Interviewer: The target is proteasome assembly chaperone 3 from aphids: MEIPEKNLEVATIEYVQPKTKKFSFMSEVLGVTIYNQILCFDNCFFIVIGQDNTFSCLSVAMTQRNSTDTISSAIFSTDPDSRSESIANTLTKSLKTSIPIYVSFNANIENIGLKDVISCLINFFKSHPEIFVK

The starting design is an antibody Fv: VH: QVELVQSGAEVKKPGESLKISCKGSGYTFTYAIFGWVRQAPGKGLEWMGIIFLDNSDTRYSPSFQGQVTISADKSISTAYLQWSSLKASDTAMYYCARRDFNFYSDAFAYWGQGTLVTVSS VL: DIALTQPASVSGSPGQSITISCTGTSSDDDALDWASWYQQHPGKAPKLMIYEVSKRPSGVSNRFSGSKSGNTASLTISGLQAEDEADYYCSSDGDSLGSVVFGGGTKLTVL

In silico complex, binder last:
């Protein structure tokens, strides 16, 4: 019996440029420095928001198939985290994108500061309209 | 407080060029989006296009694509609307407008006073 | 590319409530999720009265309210006053990011 994985033909390695675009920026919200990291994949946006390297939660939002309604889900959280889900929902509605938006919100700020966080993200995406041409 | 101040009224003849301006002040962020809106005498509002001040990307209404040029100088927070060859049908009031940073929509919170352009022989 | 249809005119007496409608072209009811309303007096620049369906900018009277049902946005003016006599335009975000569409406008006459 032959062992296909031990076939001695070595595959040619081809080095290609990463297709993922990454953006980072800081903002000041209620006296707190907020770090935003945005990863633009072919089929989703992945956004990490926080004060440090904490990654304790994740939510996703997208437009329902054959509908204009936005749906969202919390994927994991150590506490009930409606803020990540709220941010994902609002971004999906404002940007009118069918591409899923994943959000991890890890900042310890009052909920009134969420509007400033969301506004900064919306203005980032609206200043980069080329992101949505895929 | 955001203010938009436009250049003064213009009286032109068909075939002449024209560039009008809109200077903004009171900006809190560099990600400003300037819109241009036309209003022919006795008519409604028409969206002409926008410019994203950060990267100078422009978007035009299909009705105005190729008819006008929108540009900006972000160092002085100024947007421009420009014709290479005016027509009598370009007679209108021209407004610049801007969204508020805190809006999720593209609604125009701030409006210039308007620039009346009159094109007649 | 949505088209917005408004009545050409509406009228009311002082103290009454009136409603101005704004109907989008078929099936695309999410286009009005960002509906806005502008007031324009003769010779003046438009003024934003309502944004994001029902939100009022600072300095706009609470007599102005907005709503949406299906593919129709509505501006309601309660306690109608003489100075409310103006043209009113609905607007929405367009199909492309950053684009805007205006309705044809409605002339409000205060009797």
């Amino acid at each position: 019996m032959e062992i296909p994985e031990k076939n001695l033909e070595v595959a040619t390695i081809e080095y290609v440029q990463p297709k993922t675009k990454k953006f980072s920026f800081m903002s000041e919200v209620l006296g707190v420095t907020i770090y935003n990291q945005i990863l633009c994949f072919d089929n989703c946006f992945f956004i990490v928001i926080g004060q440090d390297n904490t990654f304790s939660c994740l939510s996703v939002a997208m437009t329902q198939r054959n509908s204009t309604d936005t749906i969202s889900s919390a994927i994991f959280s150590t506490d009930p985290d409606s803020r990540s889900e709220s941010i994902a929902n609002t971004l999906t509605k404002s940007l009118k994108t069918s591409i899923p938006i994943y959000v991890s919100f890890n900042a310890n700020i009052e909920n009134i500061g969420l509007k400033d966080v969301i506004s900064c993200l919306i203005n980032f995406f609206k200043s980069h309209p080329e992101i949505f041409v895929k | 407080q955001v203010e938009l101040v436009q250049s003064g009224a213009e009286v032109k003849k068909p075939g002449e060029s024209l560039k009008i301006s809109c200077k903004g002040s009171g900006y809190t962020f560099t990600y400003a989006i300037f819109g241009w809106v036309r209003q022919a005498p006795g008519k409604g509002l028409e969206w002409m296009g926008i410019i994203f001040l950060d990267n100078s990307d422009t978007r035009y209404s299909p009705s105005f694509q190729g008819q006008v040029t929108i540009s900006a100088d972000k160092s002085i927070s100024t947007a421009y609307l420009q014709w290479s060859s005016l027509k009598a049908s370009d007679t209108a009031m021209y407004y610049c407008a801007r969204r508020d940073f805190n809006f999720y929509s593209d609604a125009f919170a701030y409006w210039g006073q308007g620039t009346l352009v009159t094109v007649s022989s | 590319d949505i088209a917005l249809t408004q009545p050409a005119s509406v009228s009311g007496s002082p103290g009454q409530s009136i409603t101005i409608s704004c109907t989008g072209t078929s099936s695309d009811d999410d286009a009005l999720d960002w509906a806005s309303w502008y007031q324009q007096h003769p010779g003046k620049a438009p003024k934003l009265m309502i944004y994001e369906v029902s939100k009022r900018p600072s300095g706009v009277s609470n007599r102005f309210s907005g709503s949406k049902s299906g593919n129709t946005a509505s501006l309601t003016i309660s306690g109608l006053q003489a100075e409310d006599e103006a043209d009113y335009y609905c607007s929405s975000d367009g199909d492309s990011l950053g684009s805007v569409v205006f309705g044809g406008g409605t002339k409000l006459t205060v009797l």

How does it sit on the target?

Designer: Every structure and binding outcome here is computed rather than measured. H: and L: mark the antibody's heavy and light chains, target residues have no prefix, and numbering is sequential along each chain.

The antibody covers a mostly helical patch. In CDR-H3, H:F101 lies against S119, C120 and N123, H:Y104 rests on T90, I118 and I122, and H:D106 forms a salt bridge with K126. From the light chain, L:W34 meets K93 and S94, while L:L97 touches K126, P129 and F132.

Interviewer: True or false: the H:D106→E mutant and the starting design bind about equally.

Designer: False; the mutant is predicted to bind better. The longer acid keeps the salt bridge to K126. Elsewhere, L:D30 gains a hydrogen bond to the T70 backbone and L:D33 a salt bridge to K93, so the extra reach may let the light chain settle differently. This becomes the parent, the best design so far, on which further substitutions are made.

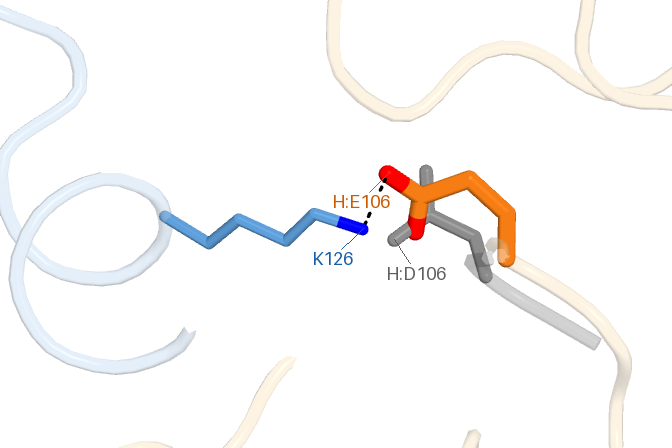
H:D106→E beside target K126, with the old side chain gray, the new one orange and target residues blue. In every panel, a dashed line is a polar contact in that particular model; the text goes by what most predictions agree on, which may be fewer bonds.

Interviewer: I only have budget for mutants that improve binding. Does H:Y104→L qualify?

Designer: It doesn't; predicted binding falls sharply. The parent's tyrosine touches T90, K115, I118 and I122, and its backbone hydrogen-bonds to S94 and K126. With leucine, the antibody cannot be placed reliably. A smaller, branched side chain probably cannot cover the same surface as the ring.

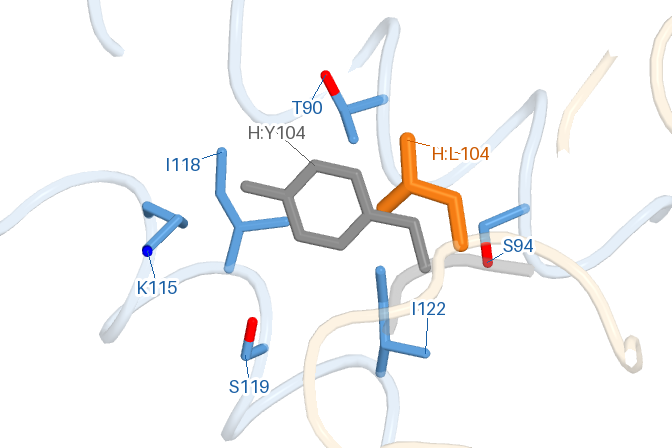
H:Y104→L with target T90, S94, K115, I118, S119 and I122.

Interviewer: Suppose someone swaps in L:W34→F. Is that an upgrade?

Designer: No, the prediction is more of a wash. In CDR-L1, phenylalanine still leans on K93 and S94 but lacks tryptophan's hydrogen bond to the K93 backbone. That suggests the ring's contact matters more than the bond. The parent keeps tryptophan.

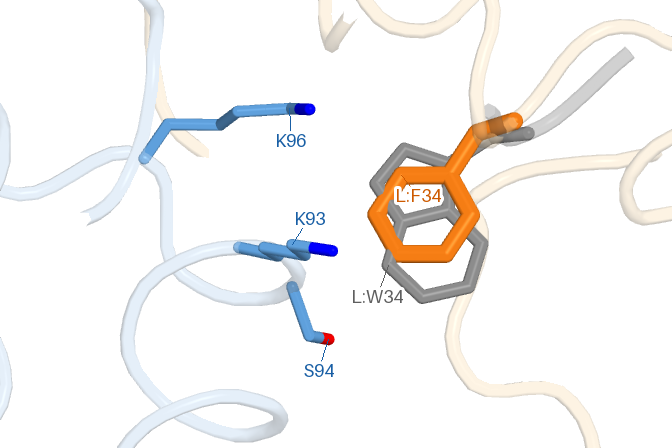
L:W34→F with target K93, S94 and K96.

Interviewer: Would L:D30→H disrupt binding?

Designer: Yes, modelled binding weakens. This CDR-L1 aspartate sits against D69, despite their like charges, and hydrogen-bonds to the T70 backbone. Histidine touches T68 instead, while the L:D33 salt bridge to K93 and the L:L97 contact with P129 disappear. Those losses seem to outweigh any relief from repulsion.

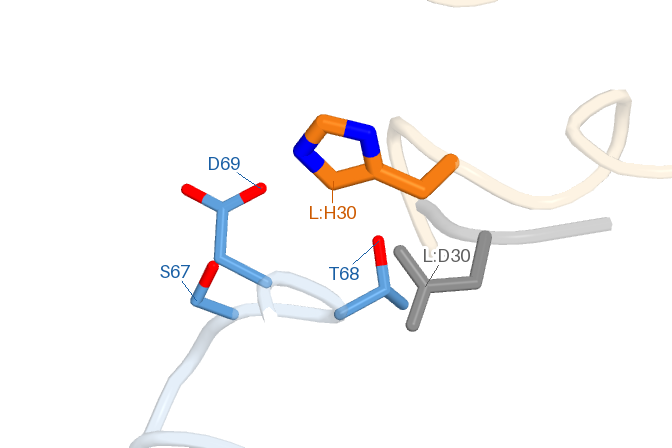
L:D30→H near target S67, T68 and D69, with the parent overlaid on the new pose.

Interviewer: Is H:R99→N something I'd regret ordering?

Designer: Probably; binding is expected to get much worse. This CDR-H3 arginine hydrogen-bonds to N123, although it lies near the similarly charged K126. Asparagine may be too short to reach N123, but the mutant has no dependable pose to confirm that.

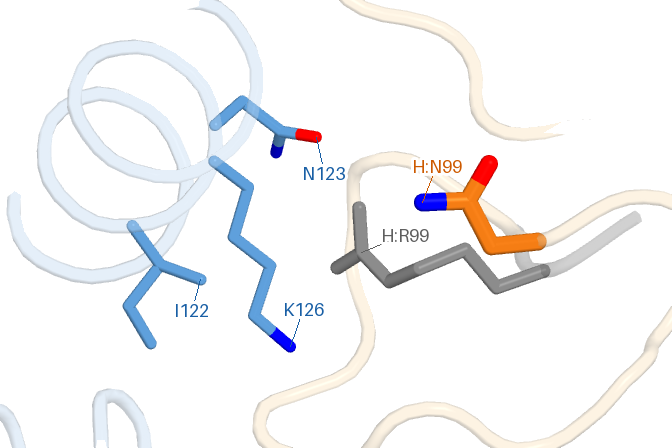
H:R99→N overlaid on the parent's pose, with target I122, N123 and K126.

Interviewer: My claim is that H:F103→Y binds about as well as the parent. True?

Designer: False; it is computed to bind worse. This CDR-H3 phenylalanine only grazes I122, and tyrosine, with its added hydroxyl, makes no lasting target contact. So small a change in contacts doesn't really explain the decline.

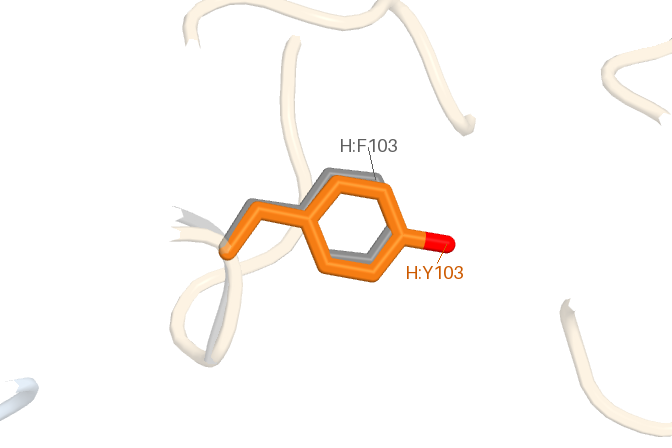
H:F103→Y, with no target residue near enough to draw.

Interviewer: Do H:I33→V and H:N102→Y together earn a place in my budget?

Designer: They do; predicted binding goes up. In CDR-H1, isoleucine touches K126, whereas the smaller valine has no consistent contact. In CDR-H3, asparagine offers only a backbone hydrogen bond to K115, whereas tyrosine spreads over K115, D116 and S119 and hydrogen-bonds to D116. H:F52 also picks up S127, while L:L97 loses P129.

The tyrosine's broader coverage is a plausible contributor, but neither substitution appears alone, so the credit belongs to the pair. Both carry forward in the new parent.

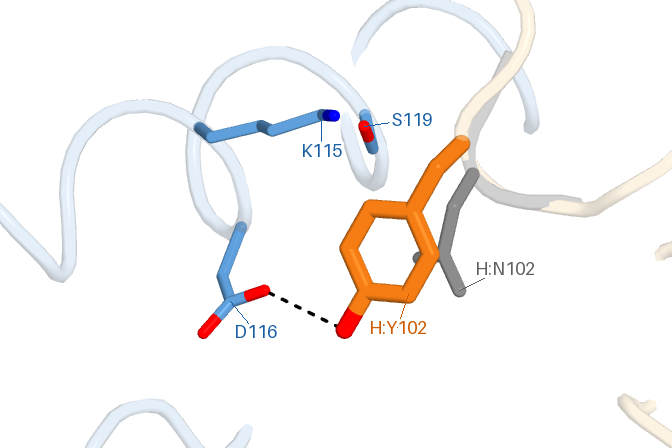
H:N102→Y with target K115, D116 and S119.

Interviewer: Say we put in H:Y104→Q. Would that be an upgrade?

Designer: No, a large predicted downgrade. Tyrosine's contacts with T90, I118 and I122 go, as do its backbone hydrogen bonds, and glutamine finds no stable partner. The antibody shifts, and L:W34 loses its bond to the K93 backbone. A flexible, polar amide seems a poor match for those isoleucines.

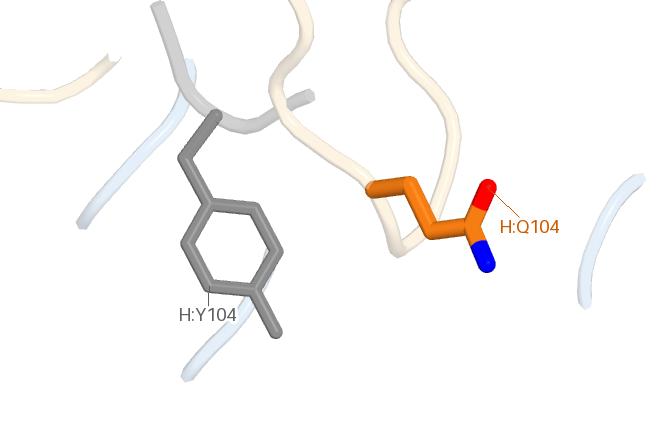
H:Y104→Q, with the parent overlaid on the new pose and no target residue near enough to draw.

Interviewer: Would combining H:F52→E and H:E106→Y disrupt binding?

Designer: Yes, severely, according to the prediction. In the parent, H:F52 of CDR-H2 lies against K126 and S127, and H:E106 pairs with the charge of K126. The mutant yields no trustworthy arrangement. Losing both an aromatic contact and a salt bridge around that lysine could explain it, though their effects can't be separated.

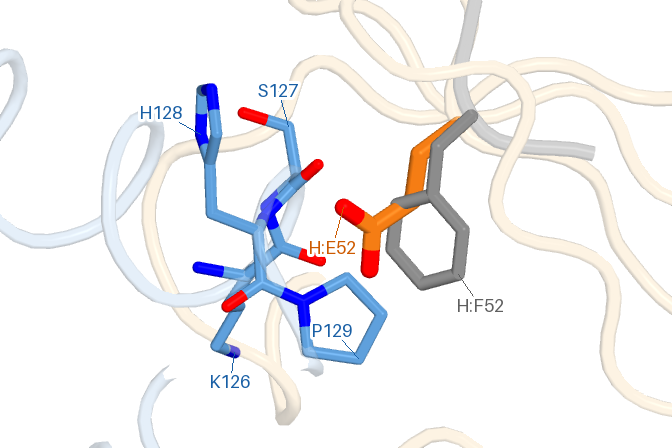
H:F52→E overlaid on the parent's pose, with target K126, S127, H128 and P129.

Interviewer: Would I regret ordering H:F101→L?

Designer: Probably; computed binding gets worse. Leucine retains phenylalanine's contact with N123 and its backbone hydrogen bond to that residue, but loses S119 and C120. Both side chains are hydrophobic, so the ring's size and flat shape are the likely advantage along this helix.

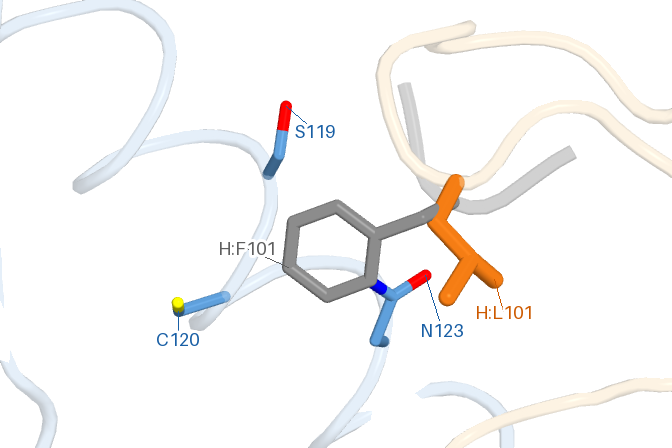
H:F101→L with target S119, C120 and N123.

Interviewer: True or false: H:Y31→F with L:G94→H binds about like the parent.

Designer: False; it is predicted to bind far worse. H:Y31 in CDR-H1 rests on N123, F124 and S127, while L:G94 in CDR-L3 just brushes K96. The mutant's placement is too uncertain to read contacts from. The missing hydroxyl might matter, or histidine might crowd a loop suited to glycine, but neither can be singled out.

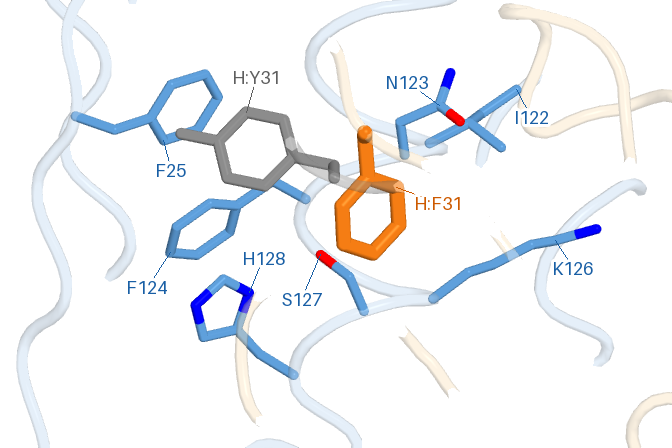
H:Y31→F overlaid on the parent's pose, with target residues including N123, F124 and S127.

Interviewer: I'm still paying only for improvements. Does H:F101→I qualify?

Designer: It doesn't; modelled binding goes down. The backbone hydrogen bond to N123 survives, but the ring's contacts with S119, C120 and N123 vanish. As with leucine, a smaller aliphatic group apparently cannot span this stretch of helix.

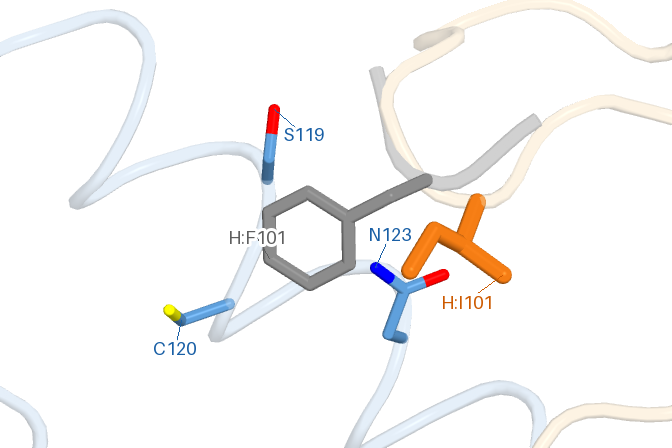
H:F101→I with target S119, C120 and N123.

Interviewer: Suppose someone makes H:E106→D, restoring the starting residue. An upgrade?

Designer: Yes, a predicted upgrade, and it becomes the parent. The salt bridge to K126 persists. H:R99 gains contact with K126, L:D93 makes a backbone hydrogen bond to K96, and L:L97 regains P129. Meanwhile, N123 loses its contact with H:Y31 and its bond to the H:F101 backbone.

Glutamate is favored in the starting background, but aspartate alongside H:V33 and H:Y102. The preferred length of the acid therefore seems to depend on how the surrounding loops sit.

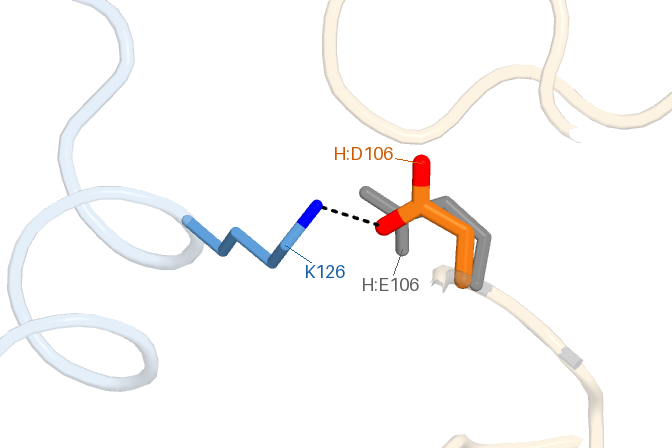
H:E106→D beside target K126.

Interviewer: Would H:Y104→E disrupt binding?

Designer: Yes, expected binding drops steeply. The parent's tyrosine covers T90, I118 and I122, with a backbone hydrogen bond to S94, while the mutant settles into no convincing pose. Glutamate removes the ring and would put a charge against hydrophobic side chains, which is probably costly.

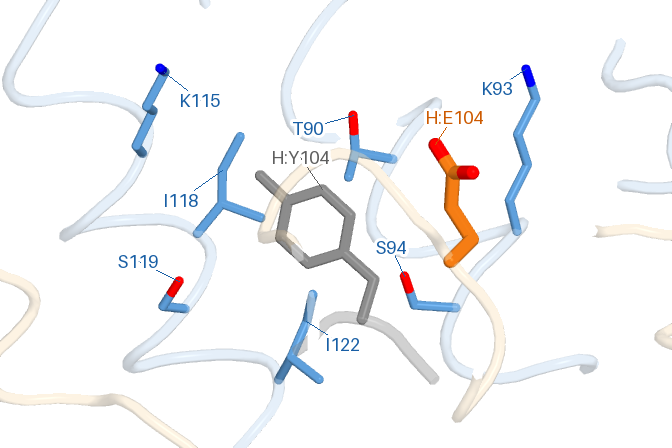
H:Y104→E with target residues including T90, S94, I118 and I122.

Interviewer: Which design comes out best overall?

Designer: The one carrying H:I33→V and H:N102→Y, with H:D106 as at the start: VH: QVELVQSGAEVKKPGESLKISCKGSGYTFTYAVFGWVRQAPGKGLEWMGIIFLDNSDTRYSPSFQGQVTISADKSISTAYLQWSSLKASDTAMYYCARRDFYFYSDAFAYWGQGTLVTVSS VL: DIALTQPASVSGSPGQSITISCTGTSSDDDALDWASWYQQHPGKAPKLMIYEVSKRPSGVSNRFSGSKSGNTASLTISGLQAEDEADYYCSSDGDSLGSVVFGGGTKLTVL

It is predicted to bind far better than the starting design, with moderate confidence in the modelled interface.

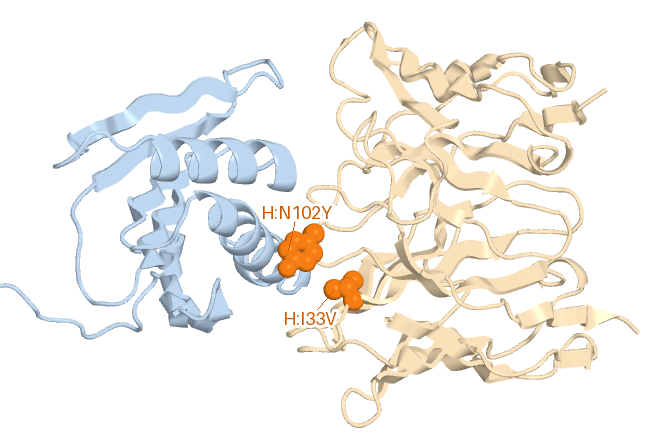
The whole final complex, with the target pale blue, the antibody pale orange and side chains that differ from the start as orange spheres.

Interviewer: So what does this target want from a binder?

Designer: The predictions favor aromatic CDR-H3 side chains laid across its helices: H:Y104 on T90, I118 and I122, and H:F101 on S119, C120 and N123. They also favor H:Y102 reaching D116, in combination with H:V33. The leading designs keep the long H:R99 for N123 and an acid at H:106 for K126, with the acid's length depending on context. In the light chain, L:D30 is preferred to histidine, while tryptophan or phenylalanine serves at L:34.

They argue against leucine, glutamine or glutamate at H:104, leucine or isoleucine at H:101, asparagine at H:99 and tyrosine at H:103. They also disfavor H:F52→E with H:E106→Y, and H:Y31→F with L:G94→H, though that evidence applies only to the pairs.